Mutating a nanobody against a carrier domain-containing protein from Paenibacillaceae

The target, a Paenibacillaceae carrier domain-containing protein (possibly just one domain of it): MERNQEALKRRLVELAFEIAGEGELGEDQDYEVYLTSPLPELGVDSLTALELAVHLEREFGTRLEEQELTQIRTLEDIVRFVEAKGD

The starting binder, a 121-residue nanobody (VHH): QVQLVESGGGLVQAGGSLRLSCAASGYTFSLPAMGWFRQAPGKEREGVAAMAWSEELTLYADSVKGRFTISRDKGKNTVYLQMDSLKPEDTATYYCAARSTDRGGKRQYHWGQGTQVTVSS

Predicted structure:
Amino acid sequence: MERNQEALKRRLVELAFEIAGEGELGEDQDYEVYLTSPLPELGVDSLTALELAVHLEREFGTRLEEQELTQIRTLEDIVRFVEAKGD
Amino acid sequence: QVQLVESGGGLVQAGGSLRLSCAASGYTFSLPAMGWFRQAPGKEREGVAAMAWSEELTLYADSVKGRFTISRDKGKNTVYLQMDSLKPEDTATYYCAARSTDRGGKRQYHWGQGTQVTVSS
Repeated sequence: MERNQEALKRRLVELAFEIAGEGELGEDQDYEVYLTSPLPELGVDSLTALELAVHLEREFGTRLEEQELTQIRTLEDIVRFVEAKGD
Repeated sequence: QVQLVESGGGLVQAGGSLRLSCAASGYTFSLPAMGWFRQAPGKEREGVAAMAWSEELTLYADSVKGRFTISRDKGKNTVYLQMDSLKPEDTATYYCAARSTDRGGKRQYHWGQGTQVTVSS
């Protein structure tokens, strides 16, 4: 079963706002800007990063290891790891 | 309403060990993640160690990996930080932090008051 990369990107941005609670997601869903933003600018710290990783595993079946979590700077980096693990 | 009570800080010589505890109390539906942050004078607060509810997912700062171990008591909302092979660079105020979800589904940060850890050379 293939994953829809655009759906993954959109969901990651939605999850980041739900979990970190910073700012509002734009109505036009300009998620590309948020995908490339440094995670601290989205309000993601070590606790919220763990929460995001937990939700990612539950929704997409992708487990991120500690080593991978320490390499992540943006949500786009997460997409890269998910793609590398899925297909 | 959630309160975090830290204990275990103090003065220790380099190479020594300390164990920090953080007990969470108050009304919560869940605590999806708990962890430790630290801040030394003149520096930004940084994450030290954190764990998700599943305990299968932990995260450590590179500077403490292999020396610090985070753990949790599932029977209590308590998280521990075992700190071994302490270095003077570990000197900081250590803060326990937790995330909770209220009845409306909103996630909230909760912070302890901080406990001082001082490692002498």

The site is mostly helical. It includes the target's hydrophobic I19, L47, L50, V54 and L69, its acidic E18, D45, E51 and E57, and a stretch from R63 to E66. Numbering runs sequentially along each chain and follows no antibody scheme. All structures and binding effects here come from computation, with nothing measured.

At the outset, the binder's CDR2 covers target L50 with L57 and L59, and its E56 forms a salt bridge with target R63. In CDR3, R99 and R107 pair with target E51, while Y109 hydrogen-bonds to target D45. Each candidate is made from the running best and compared with it, beginning with this starting design.

If the binder undergoes M51G, its complex with the target is predicted to form about as readily. This CDR2 residue only grazes target L50 either way. Nearby, binder E56 loses its salt bridge to target R63, while binder E55 gains one to target R58, meets V54 and comes close to the like-charged E57. These shifts may cancel, and the mutation is not kept.

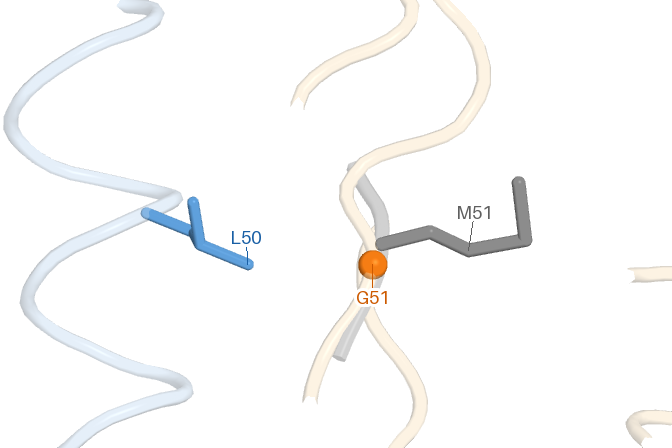
M51G beside target L50, with the old side chain in gray, the new one in orange and target residues in blue. In every panel, a dashed line is a polar contact in that particular model; the description keeps to bonds found in a majority of the models.

The G35T variant is thought to leave the binder less able to bind. G35 in CDR1 sits at the edge of contact with target L47, and with threonine there the complex cannot be modelled reliably. A branched side chain may not fit, though there are no new contacts to check that against.

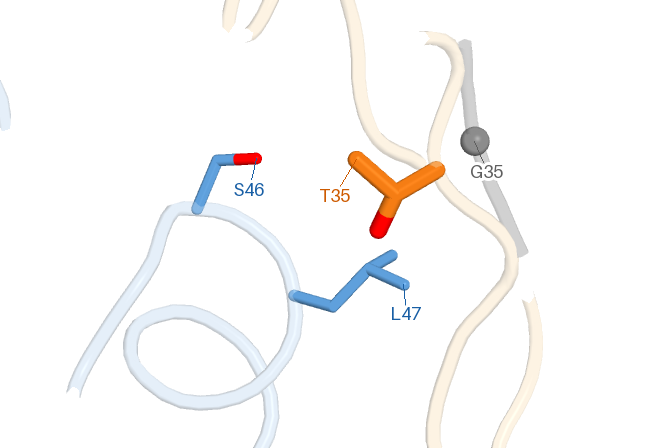
G35T laid onto the earlier design's pose, with target S46 and L47.

Applied together, A97L/R99K is predicted to be detrimental to binding. In CDR3, A97 lightly brushes target L47, while R99 lies against L47 and T48, pairs with E51 and hydrogen-bonds to the backbone of I19. The double mutant has no dependable placement, so this candidate cannot tell us which mutation is responsible.

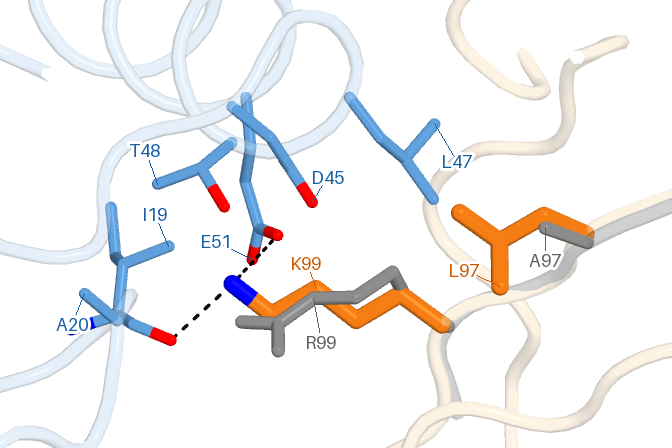
A97L/R99K with target I19, A20, D45, L47, T48 and E51.

For Y109F, predicted affinity goes down. The binder's tyrosine rests against target D45 and hydrogen-bonds to it. Phenylalanine keeps the ring but lacks the hydroxyl, and the binding mode becomes uncertain, which suggests that the hydrogen bond helps hold CDR3 in place.

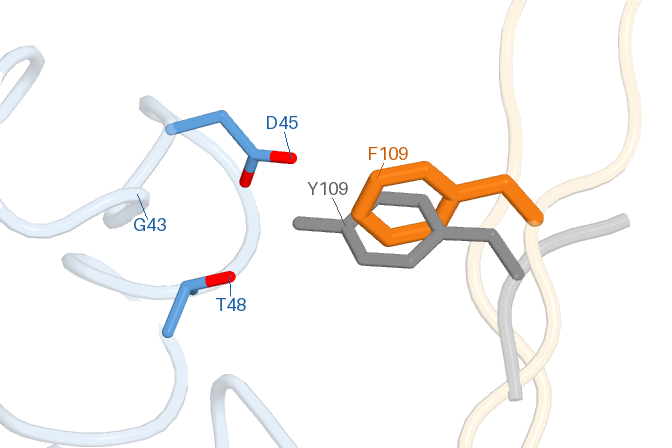
Y109F with target G43, D45 and T48.

Modelled binding after R99K alone is tentatively reduced, again without a trustworthy complex. Lysine keeps the charge, but arginine's broad guanidinium can donate hydrogen bonds in several directions, plausibly what lets it serve both target E51 and the I19 backbone. This mutation could account for the earlier double mutant's loss, leaving the effect of A97L unknown.

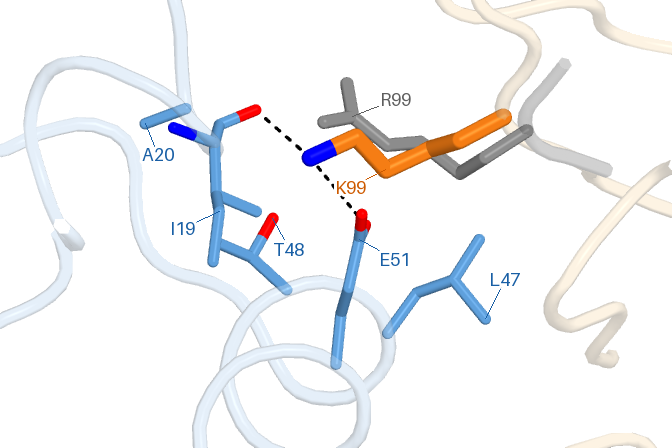
R99K with target I19, A20, L47, T48 and E51.

The P32L/M51F pair greatly enhances predicted affinity. Binder L32 in CDR1 lies against target E51 as the proline did, and F51 skims target L50 as the methionine did. Elsewhere, binder A33 meets target L47, binder E55 approaches target V54 and E57, and the salt bridge from binder E56 to target R63 disappears. These contacts do not obviously explain so large a gain, and neither mutation can take the credit from this comparison. The pair becomes the running best.

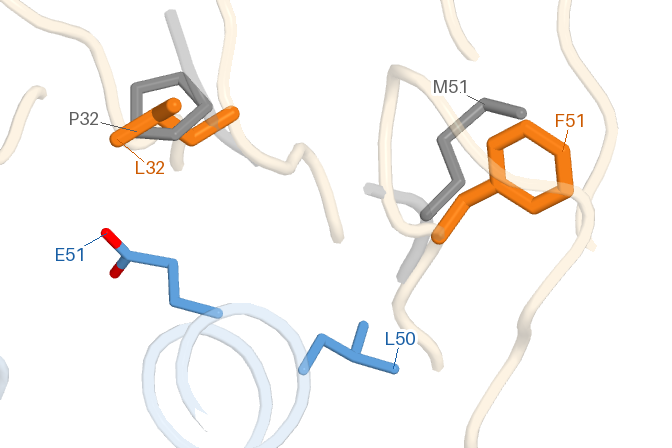
P32L/M51F with target L50 and E51.

With S54E, the complex is expected to form about as readily. The CDR2 serine has only glancing contact with target V54 and R58, and the glutamate finds no stable partner. Small shifts follow, with binder A50 reaching target L50, binder A33 leaving target L47 and binder E55 moving away from target E57. The position looks peripheral, and serine stays.

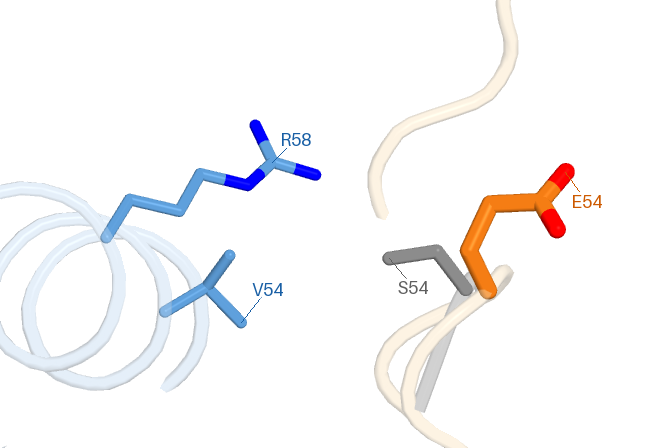
S54E with target V54 and R58.

The G35S variant is predicted to be far less able to bind. As with threonine, the glycine's faint contact with target L47 gives way to a complex that cannot be placed with confidence. Since even serine is costly, I infer that the position needs either the absence of a side chain or glycine's backbone freedom.

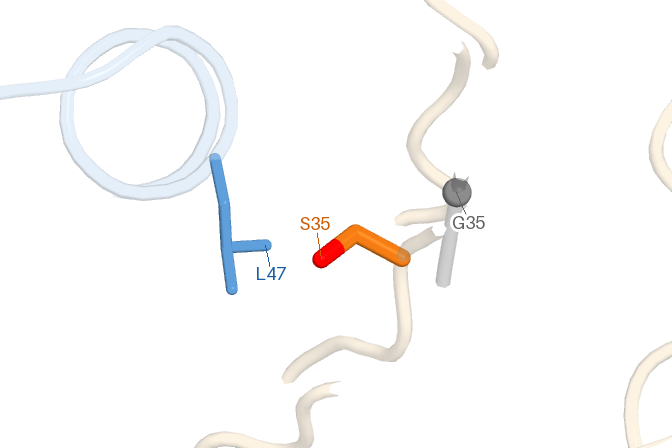
G35S beside target L47.

Reverting with F51M is predicted to be beneficial for binding. Both side chains make only marginal contact with target L50, so the interface does not explain the difference. The result does untangle the earlier pair, because this candidate differs from the start only by P32L. The leucine therefore carries that gain, and P32L alone is now the running best.

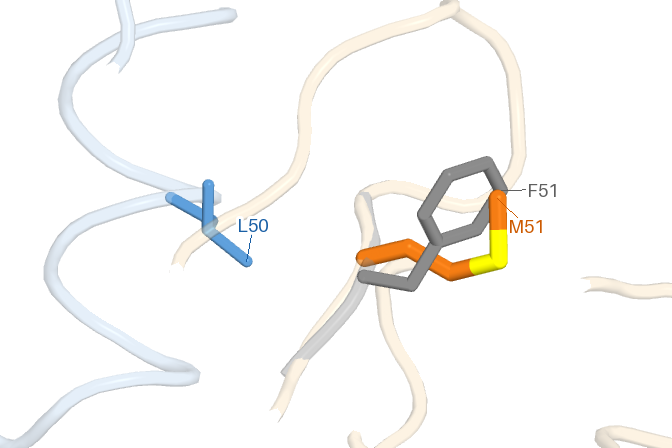
F51M beside target L50.

A33M sends predicted affinity down. The CDR1 alanine is just within reach of target L47, whereas methionine extends across L50, E51 and V54. However, binder L32 loses its contact with target E51, and binder T58 loses its hydrogen bond to target E66. The added bulk seems to displace interactions worth more than those it makes.

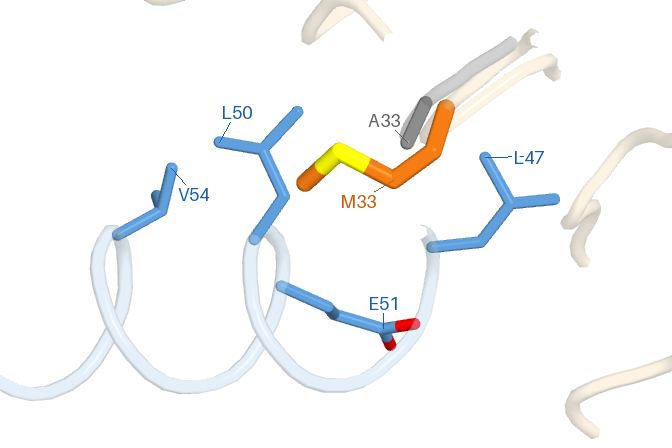
A33M with target L47, L50, E51 and V54.

After A97D, modelled binding is sharply reduced, and no reliable arrangement emerges. The binder's alanine borders target L47. Putting a carboxylate beside that leucine, on an already acidic face, probably incurs both desolvation and repulsion.

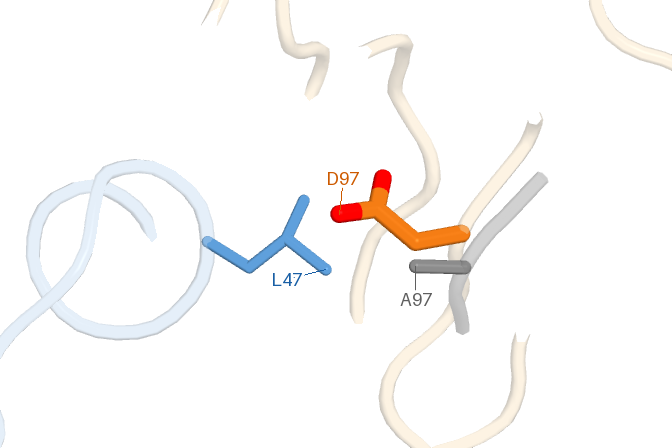
A97D beside target L47.

The L32Y substitution reduces predicted affinity. Tyrosine still rests against target E51, while binder A33 gains contact with target L50 and binder R107 hydrogen-bonds to target H55. The added contacts do not account for a loss. Proline, leucine and tyrosine all reach E51, so leucine's advantage may lie in its shape or its effect on the loop.

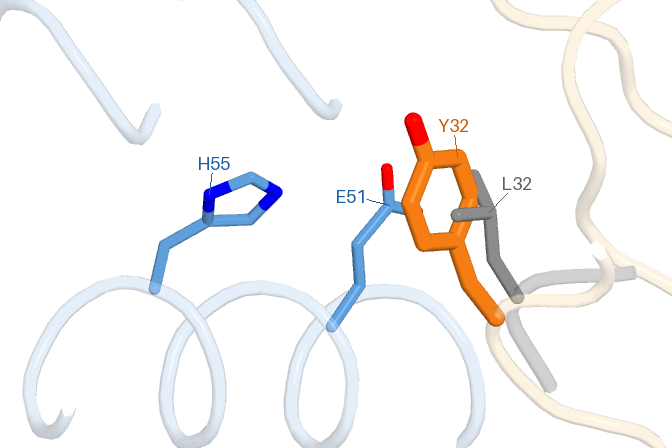
L32Y with target E51 and H55.

If the binder takes R107I/Y109V, the complex is predicted to form far less readily. In the running best, R107 lies along target E18 and I19 and forms salt bridges with E18 and E51, while Y109 hydrogen-bonds to target D45 and touches L47. Short aliphatic side chains can supply none of those polar interactions, and the modelled complex becomes unreliable. How the loss divides between the mutations is unknown.

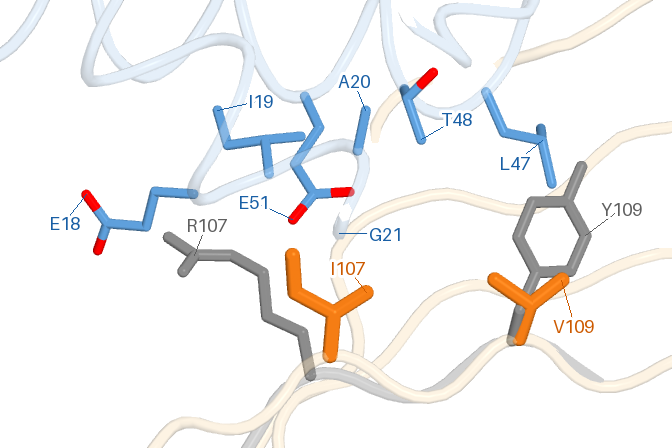
R107I/Y109V laid onto the earlier design's pose, with target E18, I19, A20, G21, L47, T48 and E51.

The R99Y variant is thought to be less able to bind. Tyrosine preserves the hydrogen bond to the target's I19 backbone and contacts I19, L47, T48 and E51, and binder Y109 also gains target T48. What goes missing is the salt bridge to E51. Taken with the lysine result, this suggests that position 99 needs arginine's charge and its geometry together.

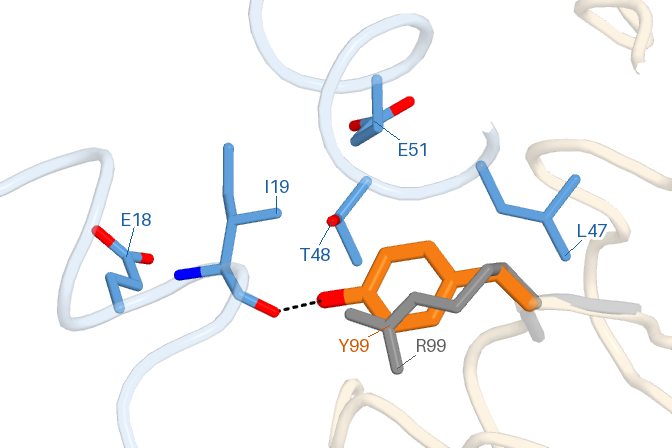
R99Y with target E18, I19, L47, T48 and E51.

E56Y is predicted to be roughly neutral for binding. By now the CDR2 glutamate is only loosely associated with target R63, and the tyrosine variant makes a backbone hydrogen bond to that residue. Side-chain identity appears to matter little here, and the running best is unchanged.

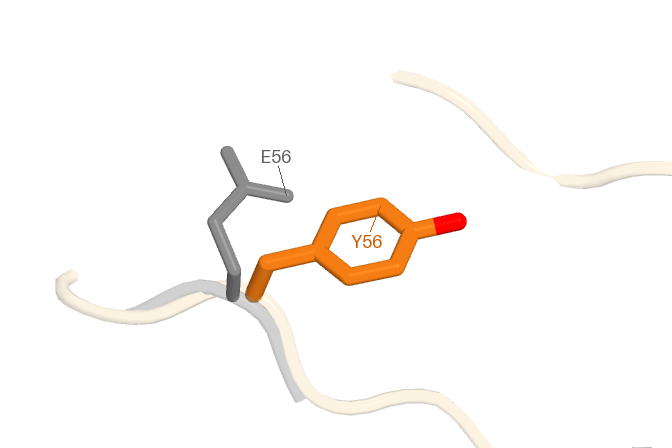
E56Y, with no target residue close enough to be drawn.

For E55R, predicted affinity goes up. The CDR2 glutamate rests on target V54, close to the negative charge of target E57. Arginine instead forms salt bridges with target E57 and E65, hydrogen-bonds to the L64 backbone and lies against R63, while binder L57 gains contact with target E66. Turning repulsion into attraction apparently outweighs the nearby positive charge of R63. The running best is now P32L/E55R.

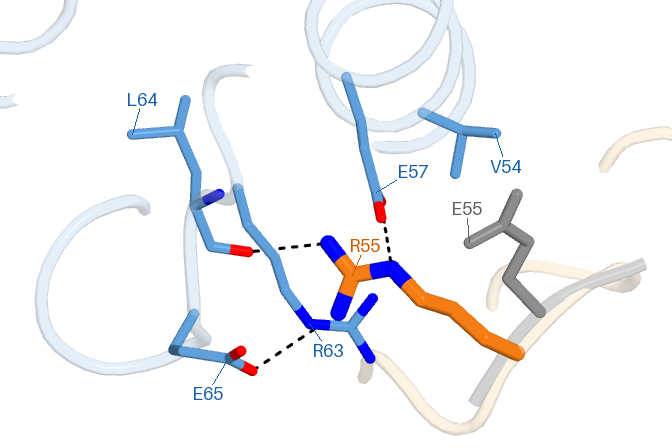
E55R with target V54, E57, R63, L64 and E65.

Modelled binding after L59I is essentially unchanged. Both isomers sit against target S46, L50 and L69, so this largely hydrophobic patch seems to accept either branching pattern. The binder keeps its leucine.

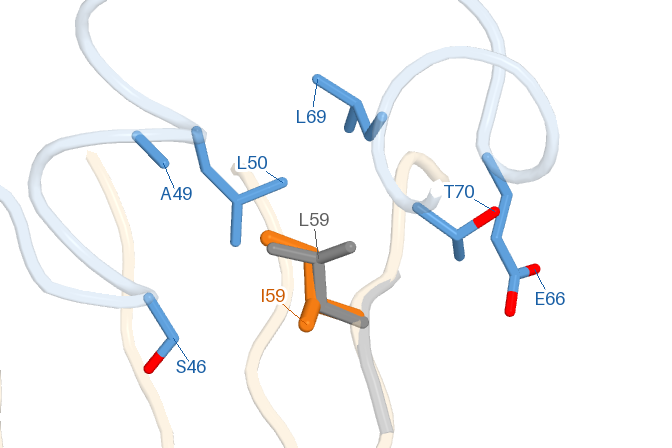
L59I with target S46, A49, L50, E66, L69 and T70.

The L57R/L59Y pair strongly reduces predicted affinity. Binder L57 normally contacts target L50, E65, E66 and L69. Arginine turns instead toward target V54 and R63, pairing with E57 and hydrogen-bonding to the L64 backbone, while binder R55 loses its contact with R63. Binder Y59 touches target S46 and T70 but gives up L50 and L69. Neither mutation is tested alone, but together they pull both positions off those target leucines. That is the likely cost, and new contacts elsewhere, such as binder A52 with target L50, do not repay it.

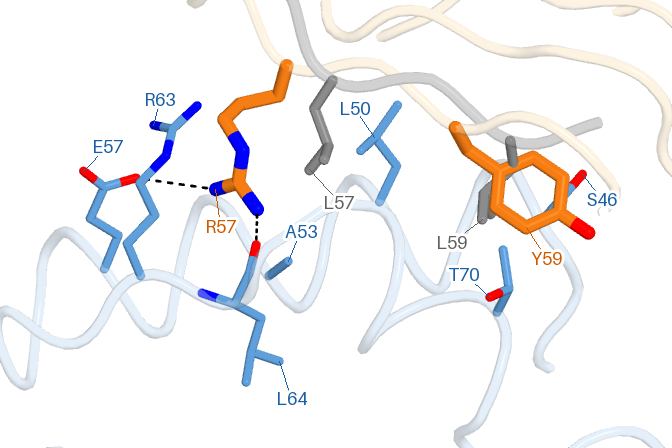
L57R/L59Y with target S46, L50, A53, E57, R63, L64 and T70.

The best design overall is P32L/E55R, which has a confidently modelled interface and is predicted to bind far better than the start.

Its sequence is: QVQLVESGGGLVQAGGSLRLSCAASGYTFSLLAMGWFRQAPGKEREGVAAMAWSRELTLYADSVKGRFTISRDKGKNTVYLQMDSLKPEDTATYYCAARSTDRGGKRQYHWGQGTQVTVSS

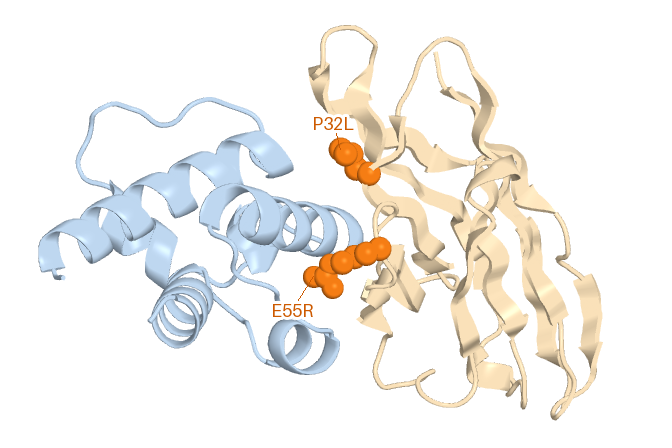
The whole final complex, with the target in pale blue, the binder in pale orange and the side chains that differ from the start as orange spheres.

For this target, the predictions favor aliphatic cover for its exposed leucines and well-placed arginines for its acids. On the binder, that means leucine at 57 and leucine or isoleucine at 59 over target L50 and L69, with framework F37 against target L47. It means arginine at 55 for target E57 and E65, at 99 for E51 and the I19 backbone, and probably at 107 for E18 and E51. Position 109 favors tyrosine, whose hydroxyl can reach target D45, and position 32 favors leucine over proline or tyrosine.

Binder positions 54 and 56 tolerate the mutations tried, and 51 does better with methionine than phenylalanine. The predictions argue against a side chain at 35, extra bulk at 33, an acid at 97 or 55, and giving up the hydrophobic cover or the CDR3 salt bridges in exchange for other contacts.